The target was a KH type-2 domain-containing protein from an unclassified Candidatus Pelagibacter, possibly just one domain of the full protein. The site combined its N-terminal helix with the end of a later helix, forming a hydrophobic patch bordered by charges.

Target sequence: MSKSKFFAEITREAIFRFTNQEIPYQTNVITQKVIRTKSVKIYQNLVVKNKNQQRIIIGKSGKMLKLIGQYSRKQLEEILKSKVHLFLNVIVGN

Starting binder, a 90-residue minibinder: EEEEESEDELDSEILRIIARYLGELLRKMGDKEIKKGYKSLSKKHKKKINKYAKKAKKGPKLSKKERRTGRLAARAALRLLKEEEEEEEQ

Structure prediction before any mutation:
Amino acid sequence: MSKSKFFAEITREAIFRFTNQEIPYQTNVITQKVIRTKSVKIYQNLVVKNKNQQRIIIGKSGKMLKLIGQYSRKQLEEILKSKVHLFLNVIVGN
Amino acid sequence: EEEEESEDELDSEILRIIARYLGELLRKMGDKEIKKGYKSLSKKHKKKINKYAKKAKKGPKLSKKERRTGRLAARAALRLLKEEEEEEEQ
């Protein structure tokens, strides 16, 4: 079980919490980069099927994406016992 | 070659935390989703989880906050293992 896939699944759980179940199943979360220094920096792309799903995940003024990121970051900090900086980007794929 | 590990092998400490949460939840009638996910796994993956759960018994007890996070971590891990099994069936 890879570290990158595990971190991505934690973020998918956050998407489940704040969106409809269809959206998490249609969103591919990919961990692009993990940098460990005094803290852990994690970069993830949320790959969605279309612009409508992108709007839903970002939410009004980016508020939904902020909620998703804060939730995922807090869970990762508890799991890793380290400060985590989580950077999310929502892109439309295929 | 007979390597079972990926390039970014999951840290042994993270696996131990996941197994500890799974062990506690399985014993105490935990989340139905977690129990269903565990039961649906192959014998290979069940053996791996049980191995780590035995090692995790010696660790410190989890706080209420840690249990909530561990439930999420356990669900994530079970989902990934099931996806691996489905890919192998294809």

All structures and binding effects here were computed, and none was measured. At the start, the binder's first helix placed Leu10, Ile14 and Ile18 against target Phe6. Its fourth helix lay across target Phe6, Ile10 and Ile79, with salt bridges to target Glu9, Glu13, Glu78 and Lys81. A script chose the substitutions, and each round was compared with the best binder so far, the working design.

The first round tried E84L, which computationally bound less well than the starting design. Binder Glu84, on the fourth helix, had only grazed target Met1, yet with leucine there the binder had no reliable pose. So faint a contact did not explain the loss.

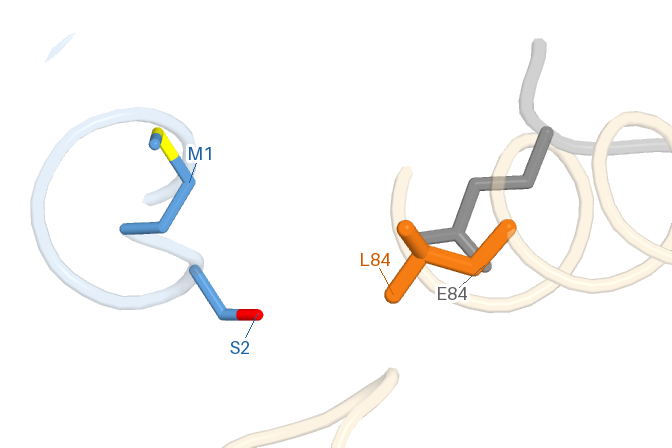
E84L near target Met1 and Ser2, with the old side chain gray, the new one orange and target residues blue. Throughout, dashed lines are the polar contacts of just the one model drawn; the text follows the consensus of the predictions, so the two can differ.

Next came R79Q, and the predicted verdict was a weaker binder. Arg79, on the binder's fourth helix, had formed salt bridges with target Glu9 and Glu13. Glutamine can hydrogen bond but has no charge to offer that acidic pair, which probably explained why no convincing pose remained.

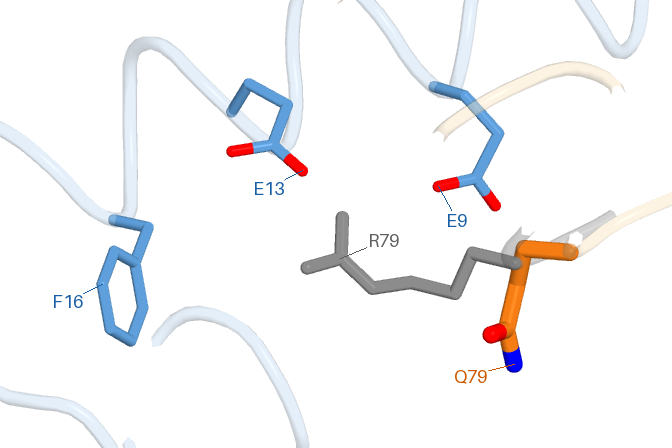
R79Q with target Glu9, Glu13 and Phe16.

With I14F and A76Y together, the modelled hold loosened. Binder Ile14 had packed against target Phe6 and Leu80, and binder Ala76 against target Phe6 and Glu9. The variant could not be placed confidently. Two new rings may have crowded the space around Phe6, though neither could be blamed individually.

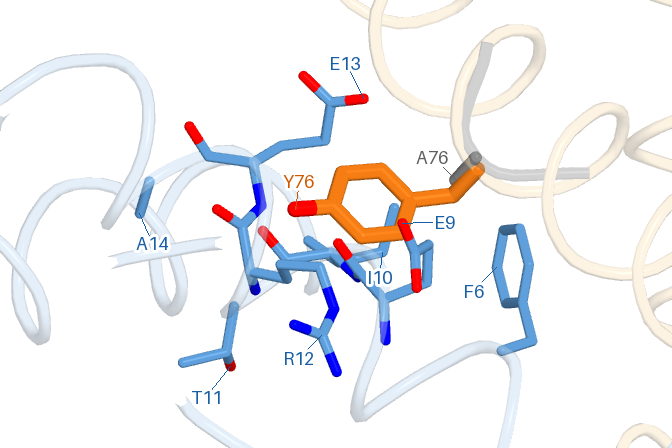
A76Y, overlaid on the earlier design's pose, near target Phe6, Glu9, Ile10 and Glu13.

R79N compared unfavorably with the working design in the prediction. Asparagine, neutral and even shorter than glutamine, also left no dependable pose, again suggesting that target Glu9 and Glu13 needed a long, positive partner.

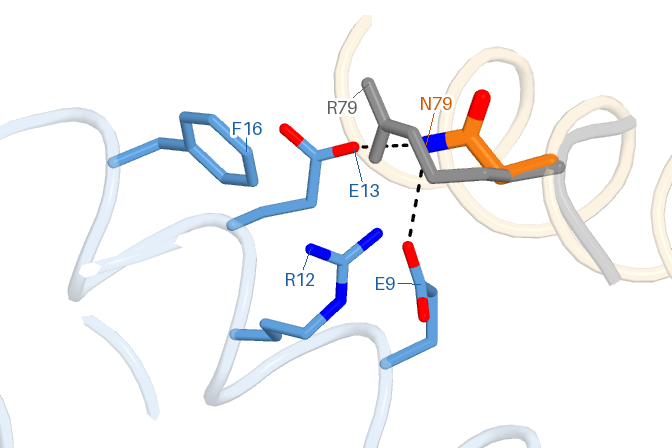
R79N with target Glu9, Arg12 and Glu13.

For R75K with A77S, the computed verdict was an equivalent binder. Binder Arg75's salt bridge to target Glu13 dwindled to a glancing contact with lysine, while Ser77 rested on target Met1 as alanine had. Binder Ile14 also picked up target Phe7. The pair seemed tolerable but was not kept.

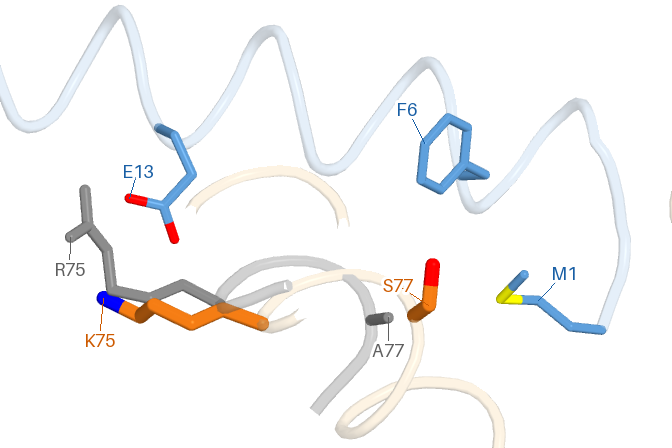
R75K and A77S with target Met1, Phe6 and Glu13.

Combining A76M and E84L loosened the predicted grip. No trustworthy pose replaced binder Ala76's packing on target Phe6 and Glu9. Methionine might have been too long there, but E84L had already had this effect alone, so the round said little about position 76.

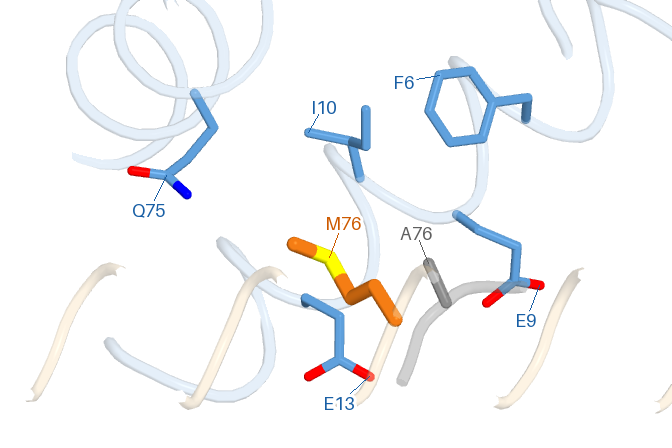
A76M among target Phe6, Glu9, Ile10, Glu13 and Gln75.

The binder carrying L10F and D11E, both in the first helix, was computed to bind better. Binder Leu10 had packed on target Met1, Lys3 and Phe6, with a backbone hydrogen bond to Met1. Phe10 instead covered target Ser2, Lys3, Phe6 and Phe7, plausibly because a ring suited the two aromatic neighbors. Position 11 traded a light touch on target Lys3 for one on Met1, and binder Ala76 lost target Glu9. The credit could not be divided, and both substitutions entered the working design.

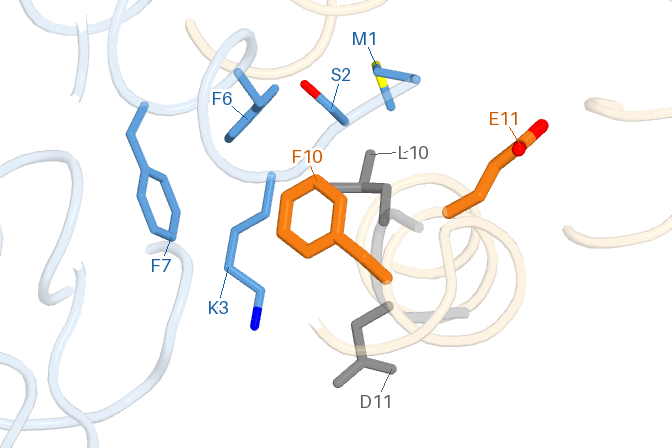
L10F and D11E with target Met1, Ser2, Lys3, Phe6 and Phe7.

E5W with A76V gave an improved binder in the model. Glu5, in the binder's N-terminal loop, had formed salt bridges with target Lys3 and Arg36. Tryptophan packed against both and also against target Phe7, Val34, Val40 and Leu80, apparently filling a hydrophobic hollow that glutamate could not use. Binder Val76 kept target Phe6 and regained Glu9.

Nearby, binder Glu2 settled on target Ile35, and binder Glu3 made a backbone hydrogen bond with target Arg36. Binder Thr69 lost its hydrogen bond to target Gln75, and binder Leu80 its contact with target Glu9. Both substitutions were carried forward.

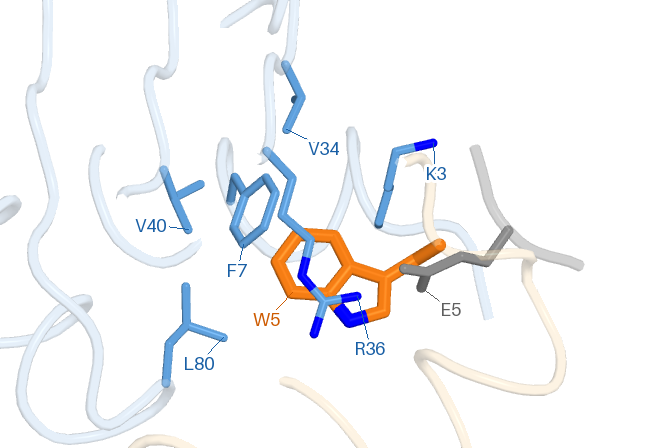
E5W with target Lys3, Phe7, Val34, Arg36, Val40 and Leu80.

With W5E and R20L present, the predicted hold loosened sharply. The restored glutamate found no stable partner, and binder Glu2 and Glu3 lost their contacts with target Ile35 and Arg36. Binder position 20 had no lasting target contact as either residue, so removing the tryptophan was the likelier cause.

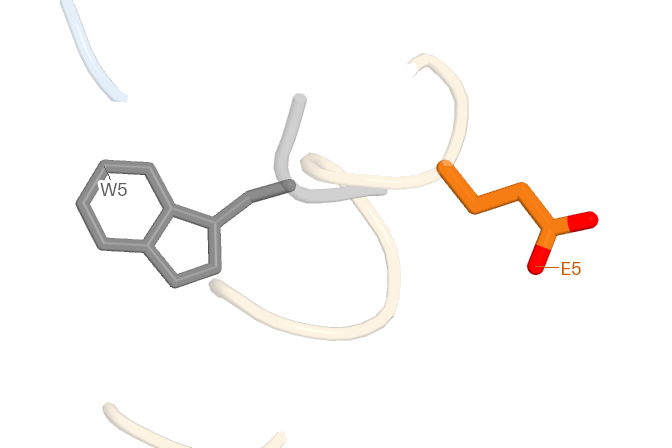
W5E, with the old binder overlaid on the new pose and no target residue near enough to draw.

F10I with A73F was computed to bind far less well. Binder Phe10 had covered target Met1, Lys3, Phe6 and Phe7, and binder Ala73 had sat against target Ile79. The variant had no credible pose. Losing one ring, forcing another into an alanine's space, or both could have been responsible.

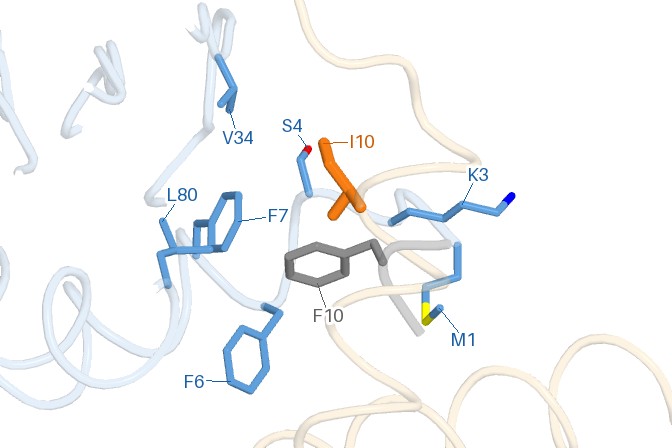
F10I with target Met1, Lys3, Phe6 and Phe7.

For E1R with E11P, the predicted verdict was a badly impaired binder. Binder Glu1 had brushed target Arg36 and Thr37, whereas arginine held nothing steadily. In the working design, binder Glu11 packed on target Met1 and hydrogen bonded to its backbone, but proline merely grazed target Lys3. Binder Phe10 lost target Phe7 and binder Ile14 lost Met1, perhaps because proline distorted the helix. A regained bridge from binder Arg79 to target Glu13 did not compensate.

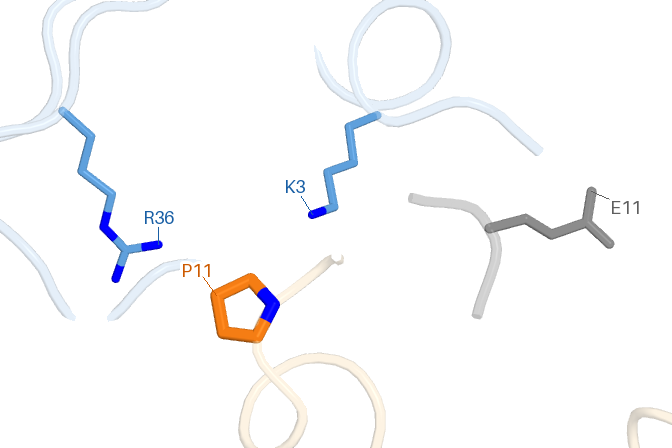
E11P, with the old binder overlaid on the new pose, near target Lys3 and Arg36.

E11D alone loosened the modelled hold. Aspartate kept the charge but scarcely reached target Met1, giving up glutamate's hydrogen bond and packing. Binder Glu2 gained target Thr37 and binder Trp5 a backbone hydrogen bond to target Lys3, but the missing methylene apparently mattered more.

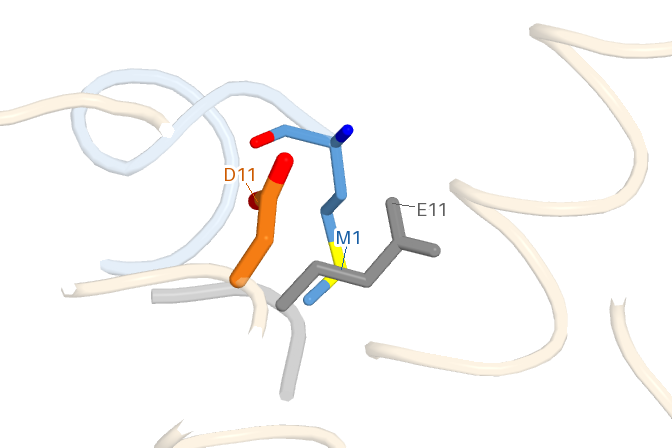
E11D beside target Met1.

V76P compared very unfavorably in the calculation. Binder Val76 had packed on target Phe6 and Glu9, and with proline no reliable pose remained. Proline lacks the amide hydrogen a helix needs, so it probably disrupted the fourth helix where it crossed the site.

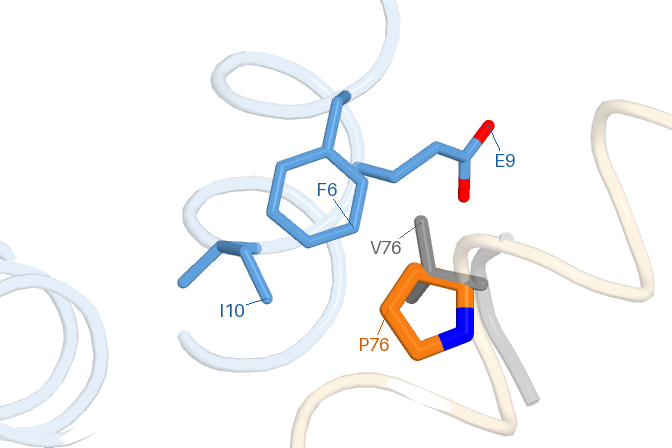
V76P with target Phe6, Glu9 and Ile10.

E2A with F10I produced a much weaker binder in the model. Binder Ala2 only skimmed target Ile35 and Thr37, where glutamate had packed on Ile35. Binder Ile10 kept target Lys3 and Phe7 but lost Met1 and Phe6, and binder Glu11 and Ala77 also let go of Met1. Isoleucine seemed too compact to span the patch, though E2A may have contributed.

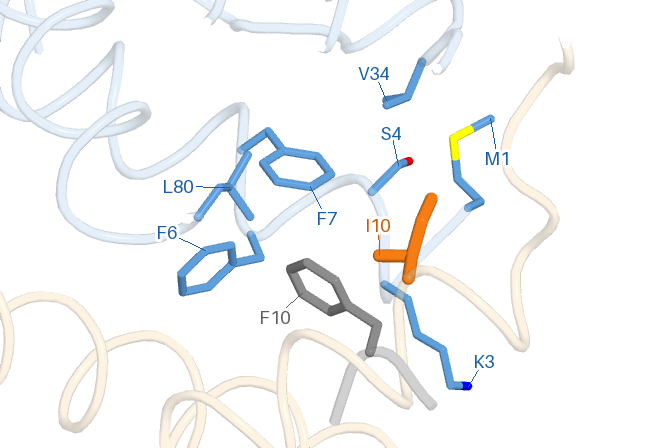
F10I among target Met1, Lys3, Phe6, Phe7 and Leu80.

With E9D and F10Y, the expected grip slackened greatly. Binder position 9 had no steady target contact before or after. Binder Tyr10 retained target Lys3, Phe6 and Phe7, but both it and binder Glu11 stopped packing on target Met1, while binder Trp5 gained a backbone hydrogen bond to Lys3. The hydroxyl may have fitted poorly, or aspartate may have weakened the helix. The contacts alone hardly explained so large a drop.

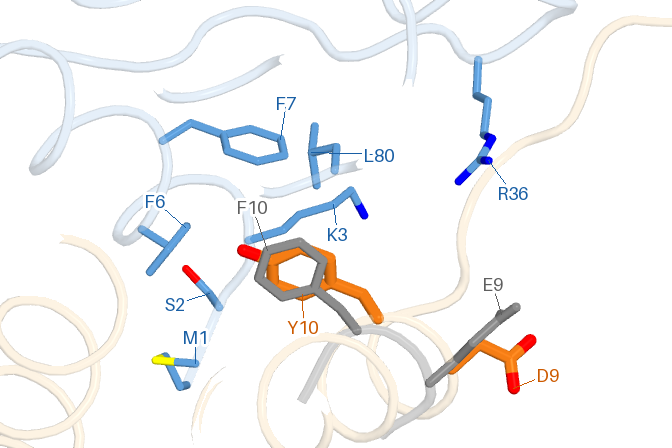
F10Y and E9D with target Met1, Lys3, Phe6 and Phe7.

The binder carrying I14L and A73S was predicted to bind far worse. Binder Leu14 still packed on target Met1 and Phe6, and binder Ser73 on target Ile79. Only binder Phe10's contact with Met1 disappeared. Altered shape or a hydroxyl against a hydrophobic surface might have mattered, but the contacts left the result largely unexplained.

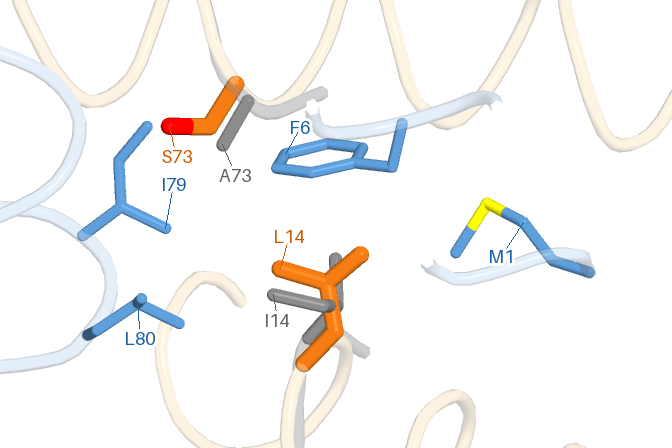
I14L and A73S with target Met1, Phe6, Ile79 and Leu80.

For E7D, the computed verdict was a better binder. Glu7, near the start of the binder's first helix, had simply packed on target Ser2. Aspartate kept that contact and added a salt bridge to target Lys3 and a hydrogen bond to its backbone. Binder Trp5 gained a backbone hydrogen bond to Lys3 too. The shorter side chain evidently positioned its carboxylate better, and it joined the working design.

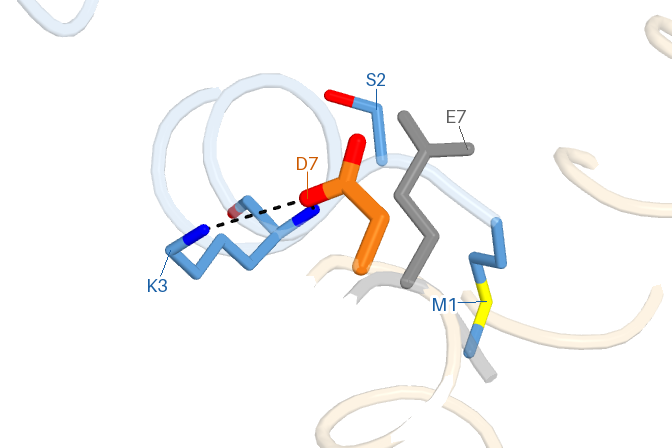
E7D with target Met1, Ser2 and Lys3.

With E11D and E66D, the predicted hold loosened markedly. Binder Asp11 again lost the hydrogen bond and packing with target Met1, and binder Asp7 lost its packing on target Ser2 and its hydrogen bond to Lys3. On the fourth helix, binder Asp66 turned a marginal contact with target Lys81 into a salt bridge, which apparently could not offset those losses.

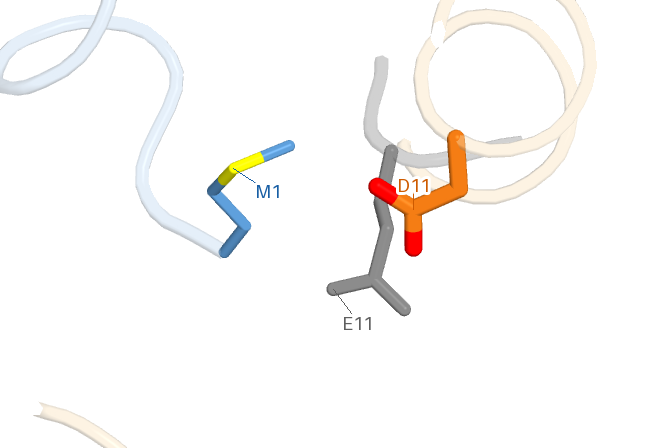
E11D next to target Met1.

The best design overall carried E5W, E7D, L10F, D11E and A76V. It had a confident modelled interface and was predicted to bind far better than the start.

Final sequence: EEEEWSDDEFESEILRIIARYLGELLRKMGDKEIKKGYKSLSKKHKKKINKYAKKAKKGPKLSKKERRTGRLAARVALRLLKEEEEEEEQ

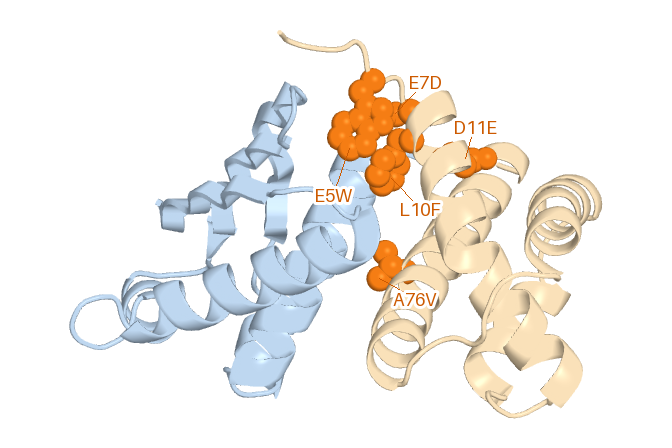
The final complex, with the target pale blue, the binder pale orange and side chains changed from the start as orange spheres.

For this target, the predictions favored a binder with tryptophan at position 5, against target Phe7, Val34, Val40 and Leu80, and phenylalanine at 10, across target Phe6 and Phe7. The target's N-terminus called for acids of particular lengths, aspartate at binder position 7 for Lys3 and glutamate at 11 for Met1. On the binder's fourth helix, the models favored a small hydrophobic residue at 76 and arginine at 79 facing the acidic edge around target Glu9. Binder Ile14 and Ala73 looked safest unchanged, though they were only varied in pairs.

The predictions argued against proline in either contacting helix, neutral amides at binder position 79, shortening Glu11 and making E84L. On less direct evidence from paired substitutions, they also disfavored bulky residues at 73 or 76 and isoleucine or tyrosine at 10.